# Substitutions in a minibinder against a cupin type-2 domain-containing protein

The target is a cupin type-2 domain-containing protein from leotiomyceta.

Target sequence: MSTLQPPRHPDTNLVITGHNTNGTTTILSKTQPESHPVGDGTHINPLFSSSTFPADISQTIISPPDLDDGNKGSFFTTYDIPPSYTGPQHRSVTIDHVIVTKGRVVLTLGDGARVELKEGDTVVQRGTMHAWSNESGEWARLVSVLMPARPISIGSGEELGAVWPF

Starting binder sequence: MSKEEIREKGIRYLRRLRKYFLRYKRHKDEKAKEEAFKILDQMKEDFKDHDELMEYVNKAEEDLKNGGGLMLLLMMAFYMVLQNV

All structures and effects on binding described here are computed, not measured.

1. Binder Y56, in helix 3, lies against target V38 and G39, while V81, in helix 4, grazes G39. Is Y56K+V81L deleterious to binding? No, it is predicted to be neutral. K56 still meets G39 and L81 makes no lasting contact, suggesting that neither original side chain is essential here. The starting design remains the reference, the best so far, which is replaced only when a design beats it.

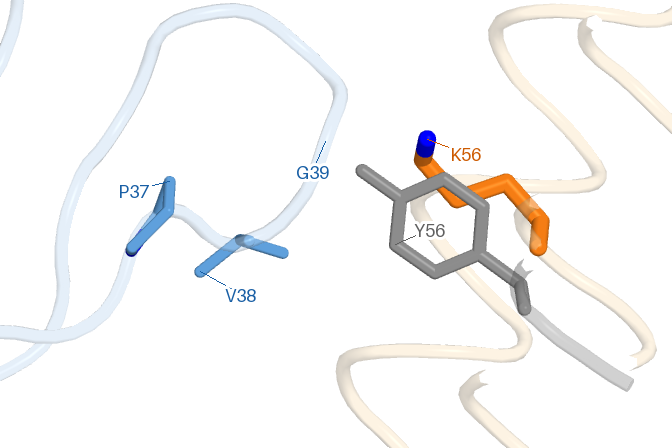
Y56K beside target P37, V38 and G39, with the old side chain gray, the new one orange and target residues blue. These views use one predicted model apiece and draw its polar contacts as dashes; a bond that most other predictions lack is treated as absent in the text.

2. Binder Y79, in helix 4, rests on target P165 and F166. If we make Y79N, do we lose affinity? Yes, predicted affinity falls. The complex cannot be modelled reliably, but a small polar amide is probably a poor replacement for a ring against these nonpolar residues.

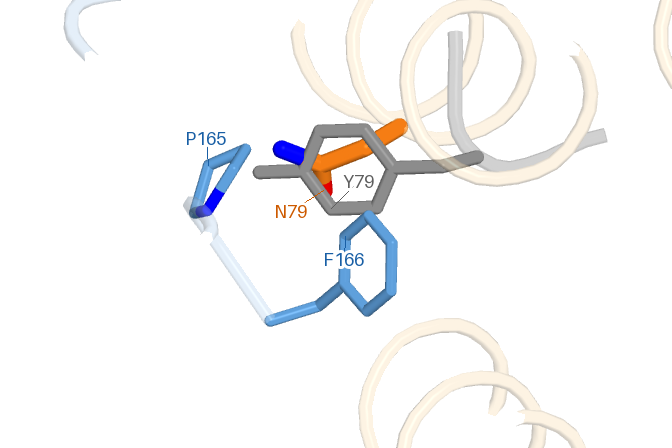
Y79N near target P165 and F166.

3. Binder L22, in helix 1, only brushes target D68. Would the L22Y design bind less well than the reference? No, it is expected to bind about as well. Y22 has no consistent partner on the target, so the position seems peripheral.

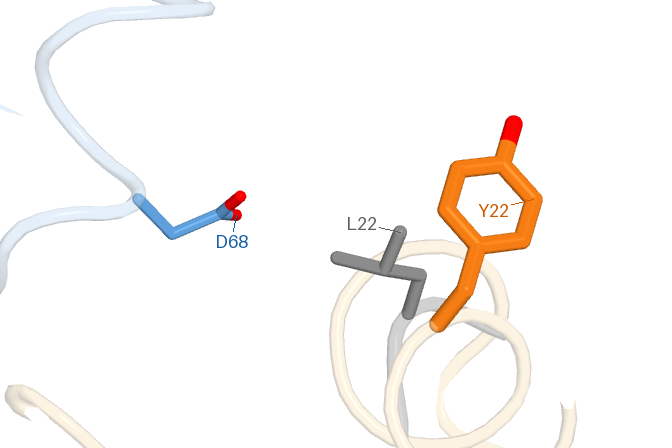
L22Y near target D68.

4. In binder helix 1, L14 lies against target F166 and R15 skims it. What is the net effect of L14I+R15E? A net loss in predicted binding. Both new residues meet F166 much as before, but binder R18 loses its hydrogen bond to the F166 backbone, and binder R18 and L72 leave target W164. Altered shape or reversed charge may unsettle this patch; the two cannot be separated.

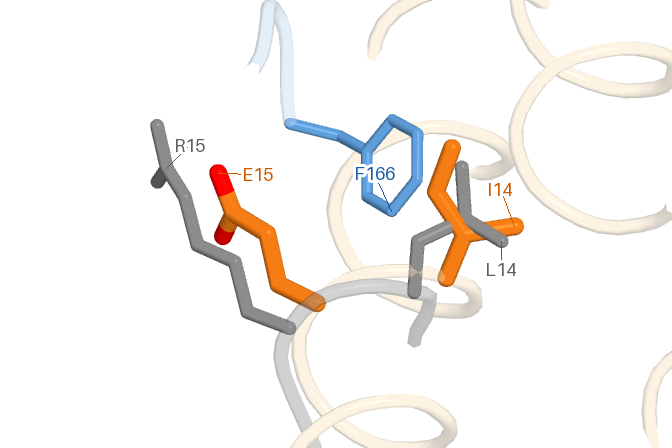
L14I+R15E beside target F166.

5. Binder M76, in helix 4, sits against target W164 and P165. Is M76E deleterious to binding? Yes, it is predicted to be severely so. No dependable binding arrangement emerges. The likely cause is the cost of burying a charged carboxylate against nonpolar rings.

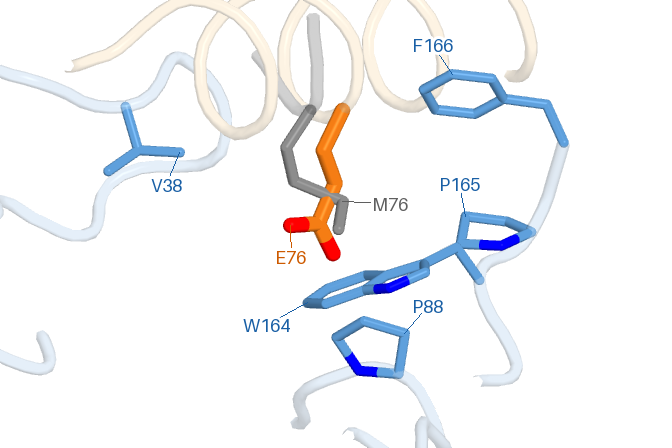
M76E with target V38, P88, W164, P165 and F166.

6. Binder L14 contacts target F166. If we make L14W, do we lose affinity? Yes, affinity is expected to fall. The binder's placement becomes uncertain, so we can only infer that the indole is too bulky for leucine's space.

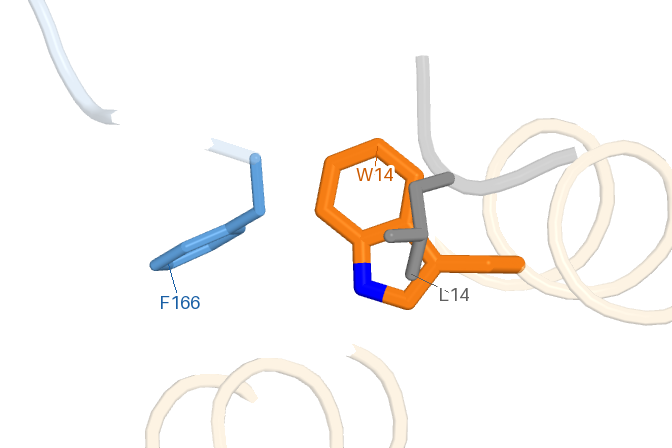
L14W beside target F166.

7. Binder G69, in the loop before helix 4, forms a backbone-to-backbone hydrogen bond with target L67. Would the G69R design bind less well than the reference? No, it is predicted to bind better, and it becomes the reference. R69 keeps that bond, adds another to the target D68 backbone and lies along target P64 and D66. Binder L70 also gains target P46 and L67, although binder R26 loses its salt bridge to D68. A long, positive side chain plausibly suits this acidic loop.

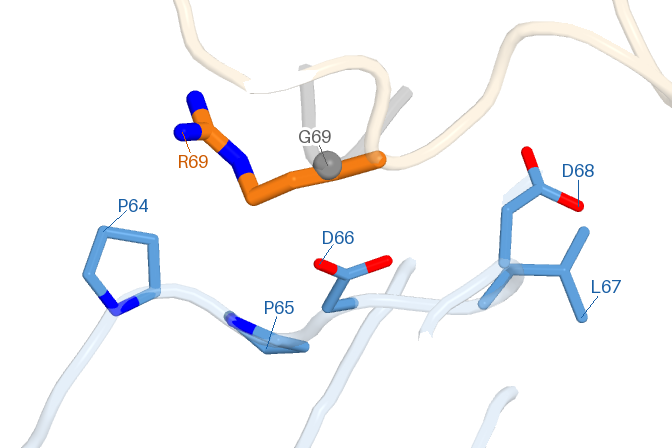
G69R along target P64 through D68.

8. In the same binder loop, G67 grazes target D66, while R69 touches P64 and D66 and bonds to the L67 and D68 backbones. What is the net effect of G67Y+R69M? A large net loss in predicted binding. Y67 makes no more contact than glycine did. M69 still meets P64 and D66, but the backbone bonds vanish, as do binder L70's contacts with target P46 and L67. Losing glycine's flexibility, arginine's charge or both may be responsible.

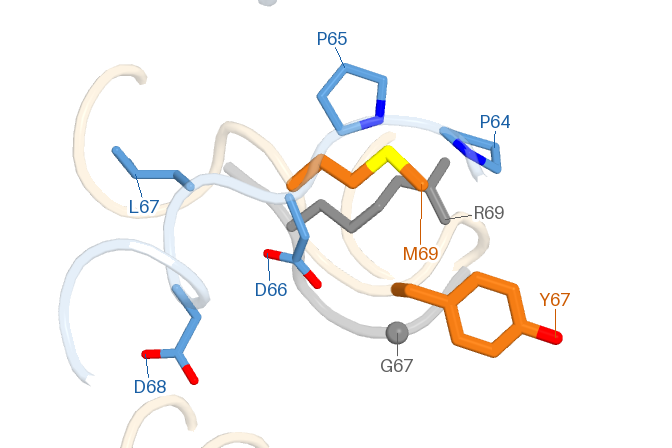
G67Y+R69M near target P64 through D68.

9. Binder M80, in helix 4, leans on target G87 and P88. Is M80N deleterious to binding? No, it is predicted to be advantageous, and the reference now carries it. N80 hydrogen-bonds to target D40 and Y85, and binder Y79 picks up P88. A short amide appears to match these polar neighbors better than methionine does.

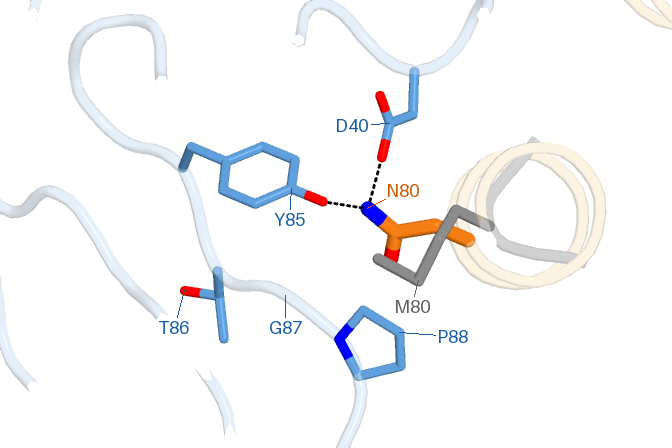
M80N with target D40 and Y85 through P88.

10. Binder R26, in helix 1, now touches target G70. If we make R26Q, do we lose affinity? No, predicted affinity is kept. Q26 has no persistent target contact, which suggests that arginine contributes little in this reference.

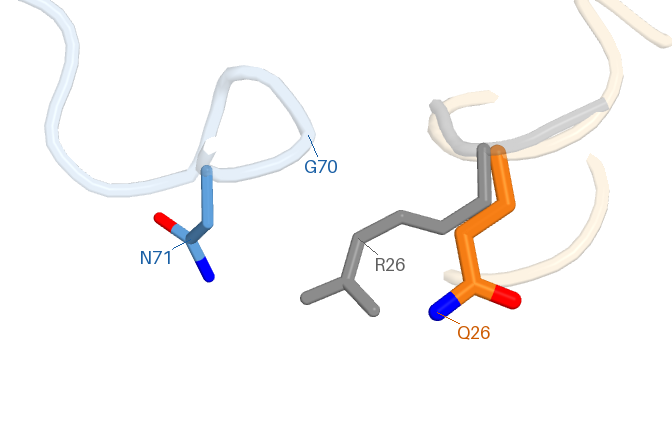
R26Q near target G70 and N71.

11. Binder L70, in the loop, nestles against target I44, P46 and L67. Would the L70M design bind less well than the reference? No, it is expected to bind about as well. M70 gives up those contacts and forms a hydrogen bond from its backbone to target D68, perhaps an even trade.

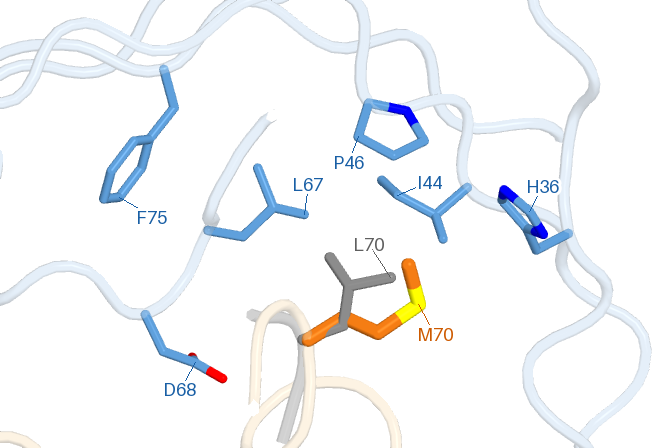
L70M with target H36, I44, P46, L67, D68 and F75.

12. Binder L14 still rests on target F166. What is the net effect of L14W in a reference that now carries G69R+M80N? A net loss in predicted binding. W14 reaches F166, but the binder shifts: its R15 leaves F166, and its R18 loses both W164 and the bond to the F166 backbone. Despite new contacts elsewhere, the large ring seems to crowd out its neighbors.

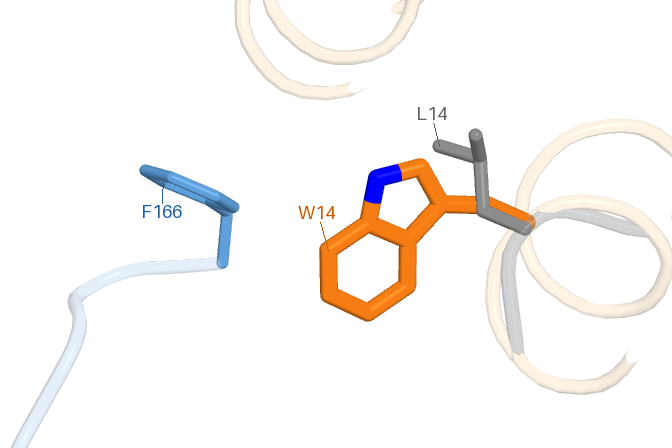
L14W beside target F166, with the old binder superimposed on the new pose.

13. Binder K25, in helix 1, forms a salt bridge with target D66 and touches D68. Is K25D deleterious to binding? Yes, it is predicted to be deleterious. The binder moves, and D25 pairs with target K72 but also sits close to D66 and D68. Repulsion and the lost salt bridge probably outweigh the new pairing.

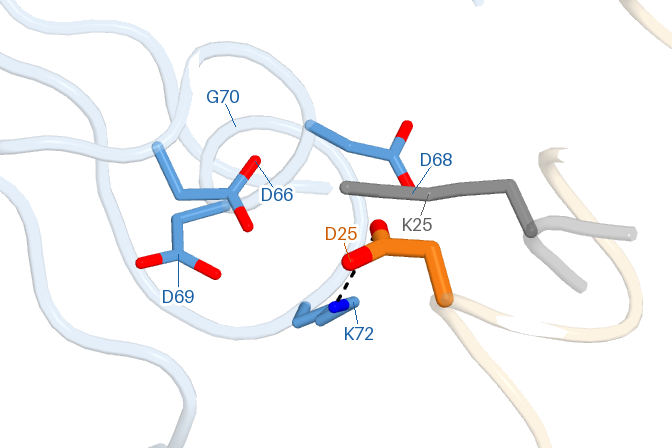
K25D with target D66, D68, D69, G70 and K72.

14. Binder L74, in helix 4, contacts target V38. If we make L74F, do we lose affinity? No, we gain predicted affinity, and this design becomes the reference. F74 only brushes target H36, so its own contacts hardly explain the result. The benefit may come from a shift of the binder, in which its L70 meets H36, its R26 regains the D68 salt bridge and its R69 bonds to the P64 backbone, though some other loop contacts are lost.

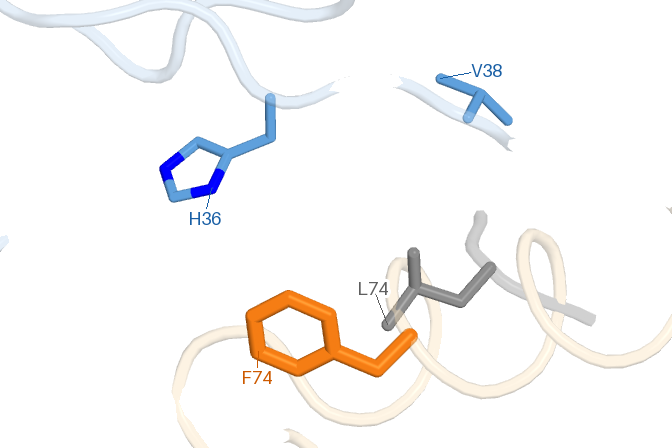
L74F near target H36 and V38.

15. Binder K59, in helix 3, has no regular target partner. Would the K59L design bind less well than the reference? Yes, it is expected to bind less well. L59 merely skims target P37, V38 and G39. The binder shifts and largely reverses the contact changes that came with L74F, which may account for the loss.

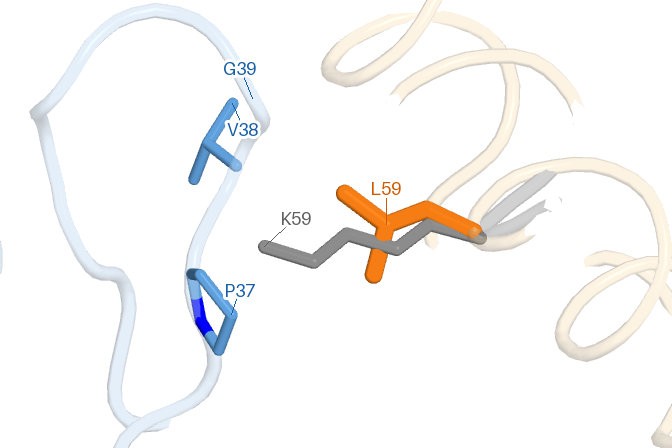
K59L near target P37, V38 and G39, with the old binder superimposed on the new pose.

16. Binder R26 forms a salt bridge with target D68, and binder L72, in helix 4, lies against target W164. What is the net effect of R26D+L72K? A net loss in predicted binding. D26 puts a negative charge near D68. K72 still touches W164 but brings a charge to a nonpolar contact, and binder M76 loses W164. Either substitution could be at fault.

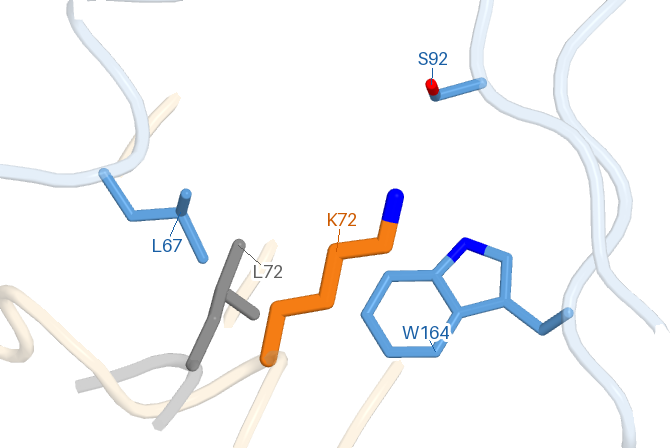
L72K with target L67, S92 and W164.

17. In binder helix 4, M76 spans target V38, W164, P165 and F166, and A77 touches V38. Is M76V+A77G deleterious to binding? No, it is predicted to be advantageous, and both substitutions enter the reference. V76 retains W164 and F166, G77 lightly meets V38 and G39, and binder Y56 gains hydrogen bonds to the target P37 and G39 backbones. Smaller residues may let this target loop settle closer, but neither substitution can be credited alone.

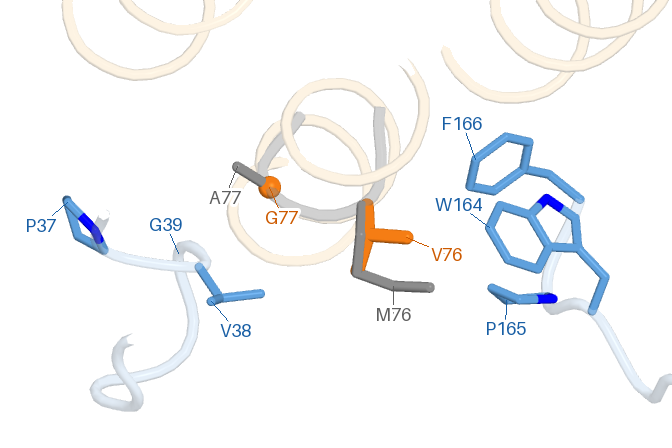
M76V+A77G with target P37 through G39 and W164 through F166.

18. Binder G77 is in light contact with target V38 and G39. If we make G77D, do we lose affinity? Yes, predicted affinity falls sharply. D77 presses against V38 and bonds to the G39 backbone, but binder Y56 loses its bonds to P37 and G39. Aspartate probably brings too much bulk and charge to a tight spot near target D40.

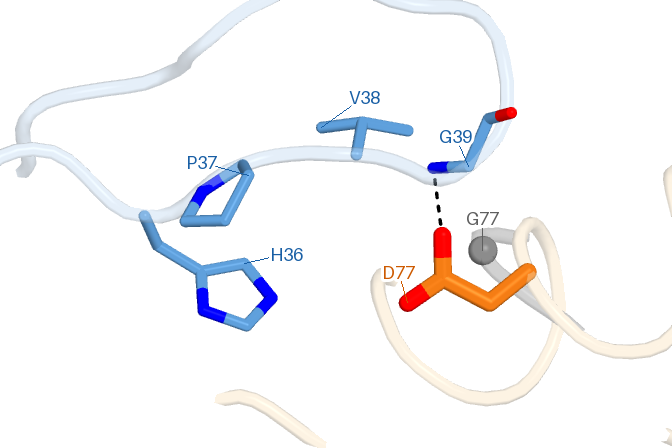
G77D beside target H36 through G39.

The best design overall is design 17, carrying G69R+L74F+M76V+A77G+M80N. It is predicted to bind far better than the starting design, and its interface is modelled with confidence.

Final binder sequence: MSKEEIREKGIRYLRRLRKYFLRYKRHKDEKAKEEAFKILDQMKEDFKDHDELMEYVNKAEEDLKNGGRLMLLFMVGFYNVLQNV

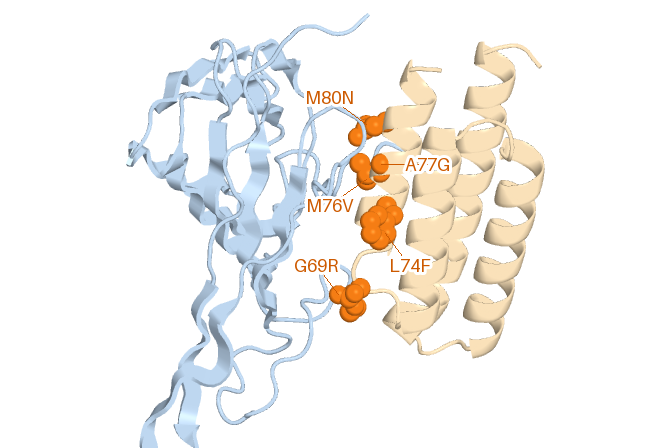
The final complex, with the target pale blue, the binder pale orange and side chains that differ from the start as orange spheres.

At target W164, P165 and F166, the predictions favor nonpolar cover of moderate size from binder L14, L72, M75 and V76, with the ring of Y79 and with R15 and R18 alongside. They disfavor tryptophan at 14, glutamate at 76 and asparagine at 79.

Along the acidic target loop from P64 to D68, they favor positive side chains at binder 25 and 69, together with hydrogen bonds from the backbone of binder residues 69 to 72. Aspartate at 25 is best avoided, as are the pairs G67Y+R69M and R26D+L72K.

Around target H36 to D40 and nearby I44 and P46, they favor nonpolar residues at binder 70 and 73, phenylalanine at 74, and glycine at 77 paired with valine at 76. Binder Y56 and N80 supply hydrogen bonds to the target backbone in the final model. Aspartate at 77 is strongly disfavored, and leucine at 59 also lowers predicted binding, whereas binder positions 22 and 81 appear tolerant of the changes tried.